The target is a pyridoxamine 5'-phosphate oxidase family protein from Rothia, possibly a single domain of it: MKEGTQSPLTELDEQTCLRLLNNHSIGRLASSLGNKIDLFAVRYVIHKGKIYFQTKPGDTFSSIVVTRKVAFEIDEARFDSVKQVTVYGTAHWYPYDVDIDTELLEEARVASADVMHWVEITPEKVSGRELKLR

The starting binder is a nanobody, numbered sequentially along its chain: DVQLVESGGGLVQPGGSLRLSCAASGDTFNINRMGWYRQAPGKQRELVATIARDGITYYADSVKGRFTISRDNAKNTVYLQMNSLRPEDTAVYYCNAYVFSWYSPTIRYWGQGTLVTVSS

Predicted structure:
Amino acid sequence: MKEGTQSPLTELDEQTCLRLLNNHSIGRLASSLGNKIDLFAVRYVIHKGKIYFQTKPGDTFSSIVVTRKVAFEIDEARFDSVKQVTVYGTAHWYPYDVDIDTELLEEARVASADVMHWVEITPEKVSGRELKLR
Amino acid sequence: DVQLVESGGGLVQPGGSLRLSCAASGDTFNINRMGWYRQAPGKQRELVATIARDGITYYADSVKGRFTISRDNAKNTVYLQMNSLRPEDTAVYYCNAYVFSWYSPTIRYWGQGTLVTVSS
């Protein structure tokens, strides 16, 4: 049985990972503060190799810039496979607008009554995986 | 290069409907987002709606519930269905496309625009 010797799990090359990041608009951010891990979905945009989105600050405040190591993840599910991209990097939480073009800011902006932070992720490692389901 | 051609503009009475189309041609393989902007006389151009290749949409608050953006990736065409039109929707509507560019600024292409006039 020749076809059954291939692993259902393969790595994606960097070009494929970047293309997937560019083709999607919803991702998930994982970050930690002390012993707590936060995980939540965001609408993101990409500009000059960095990932941007707006969200509420966690329990940490507020009017200061916060810097954390994070993981950012997207996926693409099809009937016979799932592709996943994980970006490991450094995120900055800014209490003011980031320096990207106005149309991208507006596309990613979240309407809120309270303080919102812009998050800028600088990727340090991008990896991707494909899981064959059939 | 990418070329964008809009169509479907015109004169319509308040409460009416129009459907805008924008066909992309040229190097369309790397287009990741398409959308519509509008500019009324004496005002800055504003975002109306966008749609990503994965089908996720964004709408400006002023058009939510009235406008619907859709995309045919096989035809590289984006549509804007505009319902319940108001005089405030009068503007030149521009199609826009973002081309994939990870390490440099996103390259934007613009159409020439199509005029929508909502008036009695």

All structures and effects on binding described here are computed predictions, not laboratory measurements.

Problem: Design 1 makes the replacement Arg108Tyr in the binder's CDR3. How does it compare with the starting nanobody?

Solution: It is less likely to bind, by the model. Arg108 forms salt bridges with the target's Asp101 and Glu103, whereas the tyrosine version cannot be placed reliably. This binder probably depends on positive charge facing that acidic patch. The starting nanobody remains the running best.

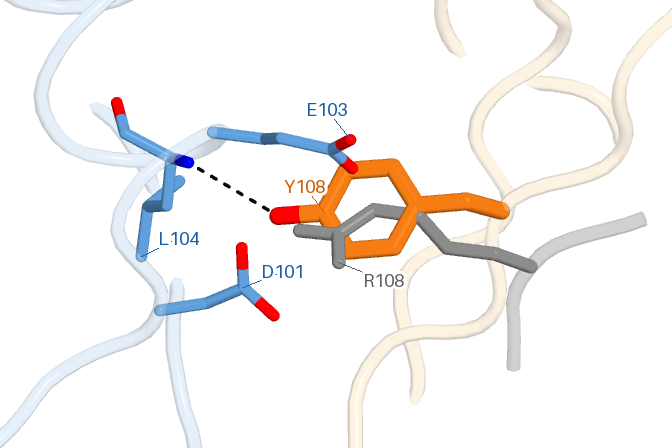
Arg108Tyr near the target's Asp101, Glu103 and Leu104, with the old side chain gray, the new one orange and target residues blue. These views use one predicted model apiece and draw its polar contacts as dashes; the description keeps to bonds found in a majority of the models.

Problem: Design 2 combines Tyr58Trp/Phe100Thr/Ser101Asp, the first in CDR2 and the others in CDR3. What follows?

Solution: A predicted gain makes this the running best. Tyr58 only grazes the target's Arg43, Glu106 and Glu107, while the broader tryptophan ring rests against Arg43. Thr100 gives up phenylalanine's packing with target Leu18 and Asn22, and the binder's new Asp101 merely brushes Asn22. Binder Asn32 also loses some contact with Asn22. Trp58 is a plausible contributor, but its effect is not isolated.

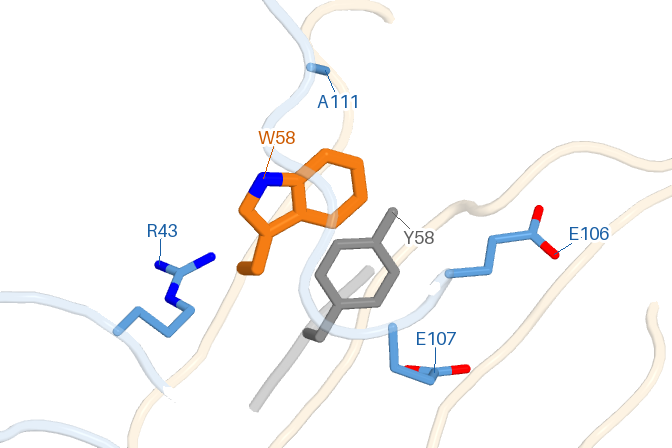
Tyr58Trp with the target's Arg43, Glu106, Glu107 and Ala111.

Problem: Design 3 introduces Tyr98Arg in CDR3. How does it fare against the running best?

Solution: The model finds it far more likely to bind. Tyr98 hydrogen-bonds to the backbone of target Ile46; arginine instead forms salt bridges with target Glu103 and Glu107. A long, positive side chain appears well suited to these neighboring helix glutamates. Binder Arg33, Tyr37 and Thr50 also gain hydrogen bonds, though Asn32 loses one. Arg98 is carried forward.

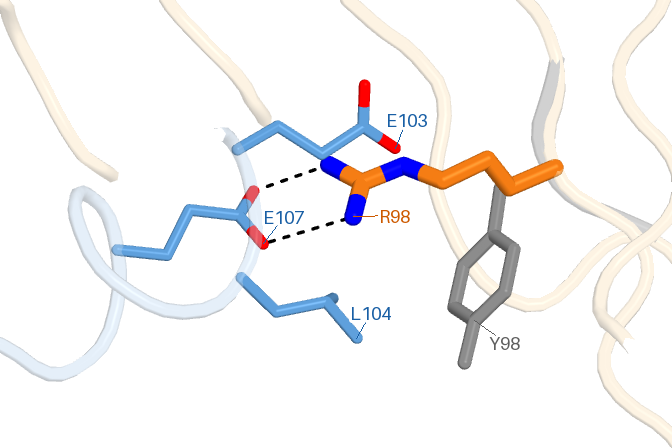
Tyr98Arg near the target's Glu103, Leu104 and Glu107, with the old binder laid onto the new pose.

Problem: Design 4 tries Ser104Glu in CDR3. What is the effect?

Solution: Predicted binding is essentially unchanged. Neither side chain keeps a lasting contact with the target, so the added charge seems to have no partner. The running best retains serine.

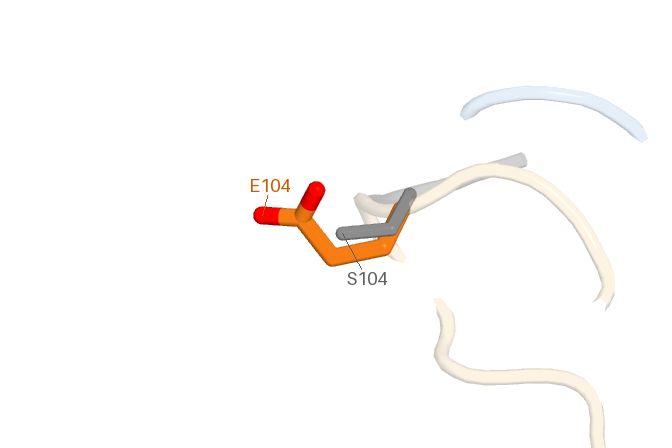
Ser104Glu, with no target residue close enough to be drawn.

Problem: Design 5 carries Phe29Tyr in CDR1. What does the model make of it?

Solution: It is about as likely to bind as the running best, which stays. Both rings lie against target Arg19, and Tyr29 adds hydrogen bonds to it. Meanwhile, binder Thr100 loses its packing with target Asn22, which may offset them.

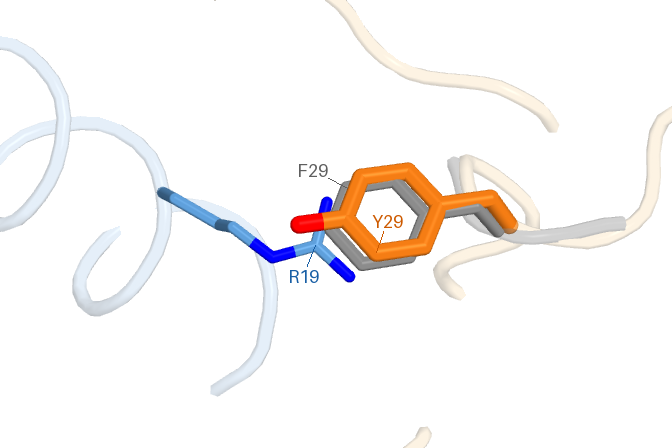
Phe29Tyr beside the target's Arg19.

Problem: Design 6 joins Arg33Pro/Arg98His/Arg108Lys, spanning CDR1 and CDR3. How does it compare?

Solution: The predicted loss is large, and the running best stands. Arg33 had hydrogen-bonded to target Ser25 and the backbone of Asn22 and His24, while Arg98 and Arg108 paired with the acidic patch. The new complex is too uncertain to interpret. Proline cannot donate hydrogen bonds, histidine is shorter and mostly neutral, and lysine offers fewer bonding directions, so any of them could contribute.

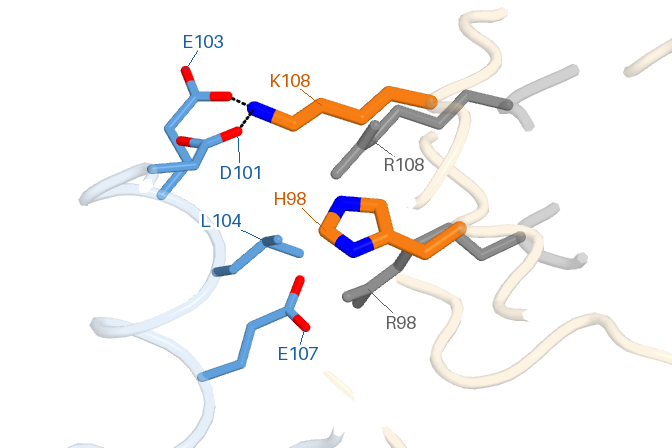
Arg98His/Arg108Lys near the target's Asp101, Glu103, Leu104 and Glu107.

Problem: Design 7 alters CDR2 with Ala52Pro/Asp54Ile/Ile56Leu. What happens?

Solution: Binding becomes less likely, by the model, so none is kept. Ile54 preserves the backbone bond to target Asn23 but lacks aspartate's hydrogen bonds to His24 and the Ser25 backbone. Leu56 still meets target Ile26 and adds a backbone bond to Ser25, while position 52 stays marginal. Binder Arg33 also loses its bond to Ser25, and Arg98 its salt bridge to target Glu103. The thinner polar network may explain the result.

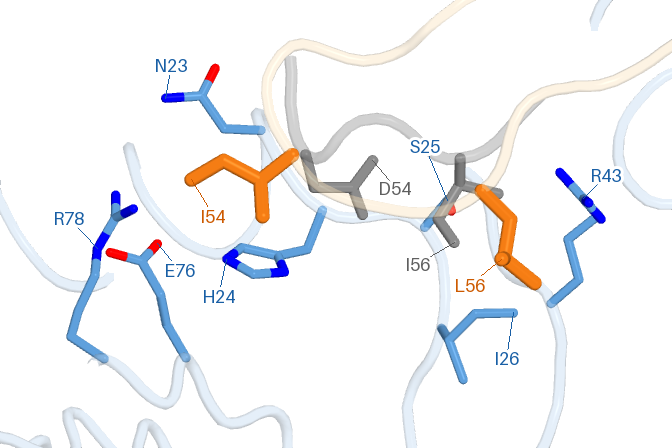
Asp54Ile/Ile56Leu with target residues including Asn23, His24, Ser25 and Ile26.

Problem: Design 8 applies Arg33Ile/Asp54Glu/Arg108Asp, one in each CDR. What is the outcome?

Solution: This binder is much less likely to bind, by the model, and is set aside. No dependable arrangement emerges. Isoleucine cannot make Arg33's side-chain hydrogen bonds, glutamate may be too long for Asp54's place beside target His24, and Asp108 would bring negative charge toward target Asp101 and Glu103. These possible causes cannot be separated.

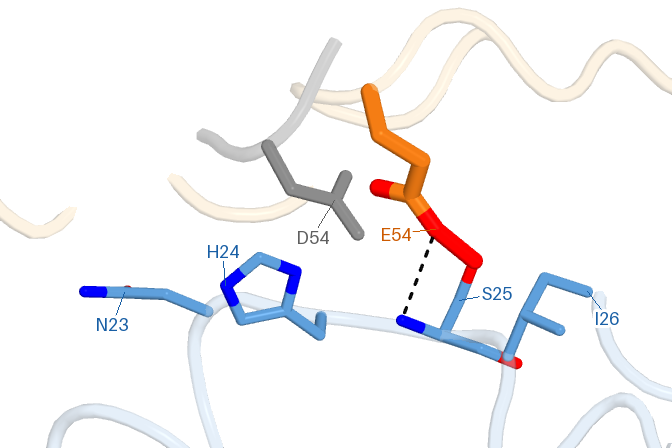
Asp54Glu near the target's Asn23, His24, Ser25 and Ile26.

Problem: Design 9 brings together Phe29Tyr/Asp54Phe/Trp58Leu in CDR1 and CDR2. Where does it stand?

Solution: It shows a steep predicted loss, leaving the running best in place. The model finds no trustworthy complex. Phe29Tyr was neutral alone, so suspicion falls on the others. Phenylalanine removes Asp54's carboxylate, and leucine removes a ring that lay along target Glu106 and Glu107 and hydrogen-bonded to the Glu106 backbone.

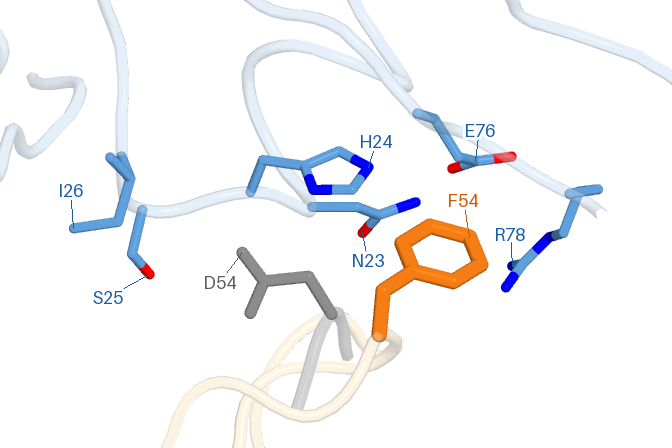
Asp54Phe with target residues including Asn23, His24, Ser25 and Glu76.

Problem: Design 10 makes Asp54His/Thr57Glu/Arg98Asn in CDR2 and CDR3. What results?

Solution: The model rates binding far less likely, and the replacements are dropped. His54 hydrogen-bonds to target Glu76 but gives up aspartate's bonds to Asn23, His24 and Ser25. Glu57 loses the backbone bond to target Arg43. Asn98 offers a hydrogen bond to target Glu107 in place of arginine's salt bridges. New contacts elsewhere, including a salt bridge from binder Arg45 to target Glu103, apparently cannot compensate.

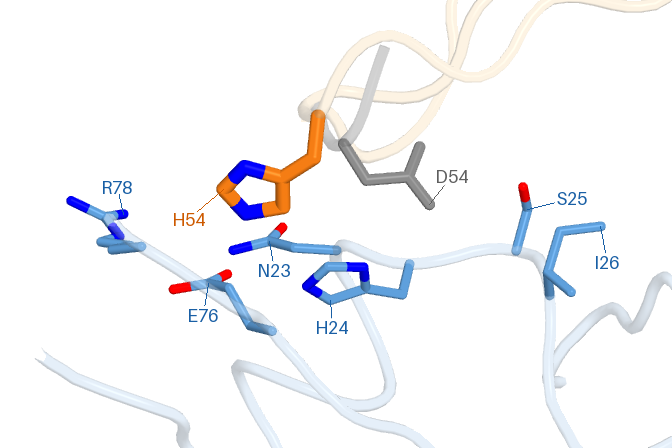
Asp54His with target residues including Asn23, His24, Ser25 and Glu76.

Problem: Design 11 tests Arg108Ile in CDR3. How does it do?

Solution: The result is a predicted loss, so Arg108 stays. Isoleucine leans on target Leu104 but cannot pair with Asp101 or Glu103, and binder Arg98 also loses its salt bridge to Glu103. Binder Arg33 and Arg45 gain salt bridges, yet a purely nonpolar side chain seems a poor match for this spot.

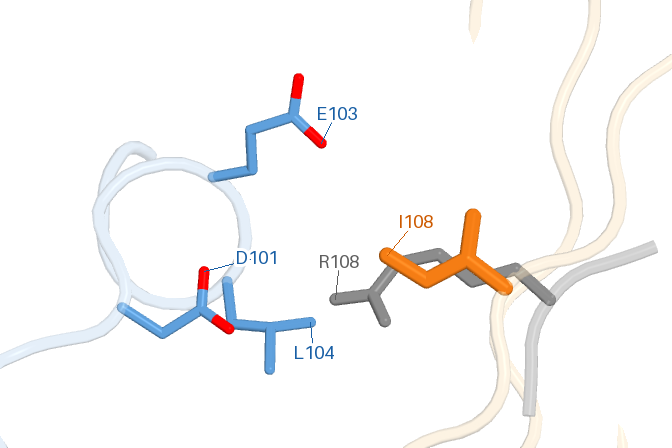
Arg108Ile near the target's Asp101, Glu103 and Leu104.

Problem: Design 12 places Pro105Gly in CDR3. What does that do?

Solution: It is more likely to bind, by the model, and becomes the running best. Proline rests against target Lys48, which glycine hardly reaches, and packing with target Glu103 passes from binder Arg108 to Tyr37. These contacts do not explain the gain; a more flexible loop may settle more comfortably.

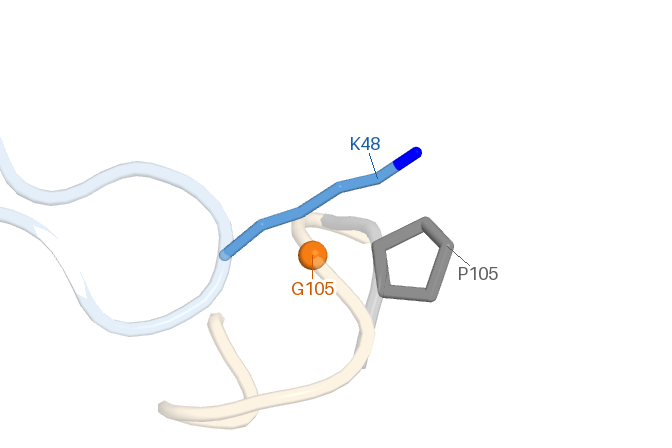
Pro105Gly beside the target's Lys48.

Problem: Design 13 combines Arg53Ile/Ser104Glu/Arg108Tyr in CDR2 and CDR3. How does it compare?

Solution: There is no clear predicted gain or loss, and the running best holds. Ile53 contacts target Asn23 as arginine did, and position 104 only skims target Lys48. Tyr108 trades the salt bridges for a hydrogen bond to target Asp101. Unlike design 1, this binder has Arg98 facing the acidic patch, which may make Arg108's charge dispensable.

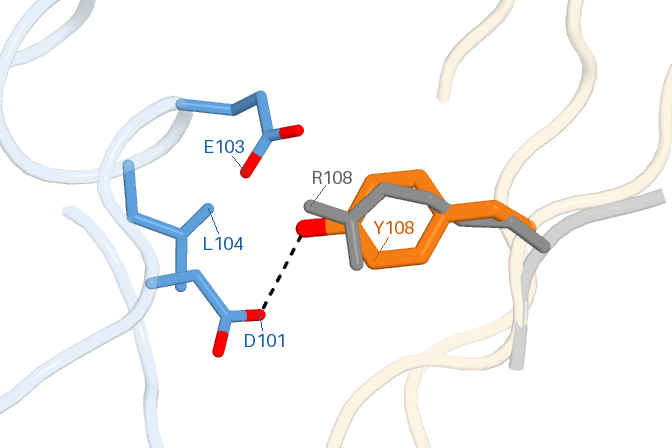
Arg108Tyr with the target's Asp101, Glu103 and Leu104.

Problem: Design 14 uses Thr50Ile/Arg53Ile/Arg108Tyr, also in CDR2 and CDR3. What is the verdict?

Solution: The model predicts a gain, and this becomes the running best. Ile50 loses threonine's hydrogen bond to target Glu107, while Ile53 keeps the contact with Asn23. Tyr108 hydrogen-bonds to target Asp101 and lies against both Asp101 and Glu103. Binder Arg33 and Leu47 gain packing with target Glu107 and Glu106, respectively. Comparison with design 13 suggests that Ile50 helps indirectly, though the two also differ at position 104.

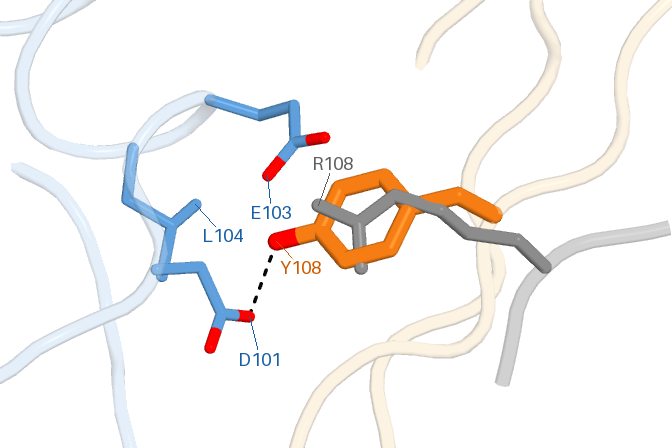
Arg108Tyr with the target's Asp101, Glu103 and Leu104.

Problem: Design 15 introduces Asp54Leu/Thr100Met/Ser104Gln in CDR2 and CDR3. What follows?

Solution: Binding is far less likely, by the model, and the running best is retained. The complex can no longer be placed with confidence. Leucine cannot reproduce Asp54's side-chain bonds to target His24 and Ser25, and methionine may disturb Thr100's fit and backbone bond at target Asn22. Position 104 had little contact to lose.

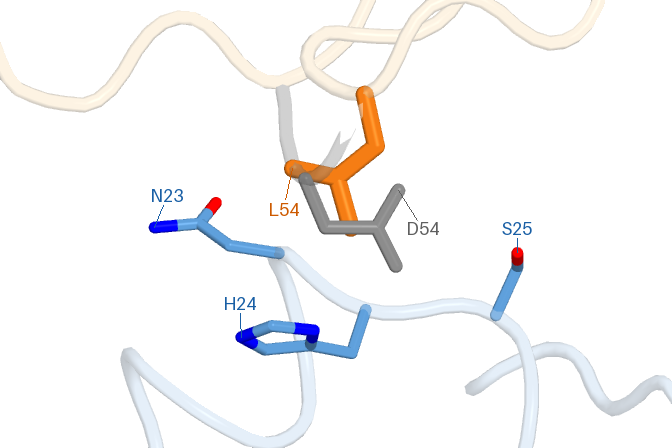
Asp54Leu near the target's Asn23, His24 and Ser25.

The best overall is design 14, which is confidently modelled and predicted to be far more likely to bind than the start: DVQLVESGGGLVQPGGSLRLSCAASGDTFNINRMGWYRQAPGKQRELVAIIAIDGITWYADSVKGRFTISRDNAKNTVYLQMNSLRPEDTAVYYCNARVTDWYSGTIYYWGQGTLVTVSS

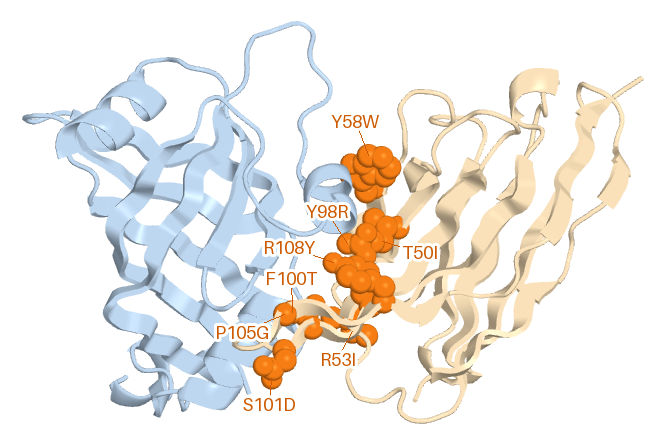
The whole final complex, with the target pale blue, the binder pale orange and side chains that differ from the start as orange spheres.

The predictions favor a binder that meets the target's acidic patch of Asp101, Glu103 and Glu107 with arginines, above all at position 98, supported by Arg33 and framework Arg45. With Arg98 present, position 108 can hold arginine or a hydrogen-bonding tyrosine, while isoleucine there brings a predicted loss.

Along target Asn22 to Ser25, they favor hydrogen bonds from binder Asn32, Arg33, Asp54 and the Thr100 backbone. Every design replacing Arg33 or Asp54 fares worse, though always alongside other replacements. Target Arg43 takes a backbone bond from binder Thr57 and the broad ring of Trp58. Binder Trp102, never varied, supplies a large hydrophobic side chain against target Leu18, Leu21, Ile46 and Pro123.

The model prefers glycine to proline at binder position 105, accepts isoleucine at 50 and 53, and is indifferent to tyrosine at 29 or glutamate at 104. The predictions argue against stripping positive charge from position 98 or giving up the short carboxylate at 54.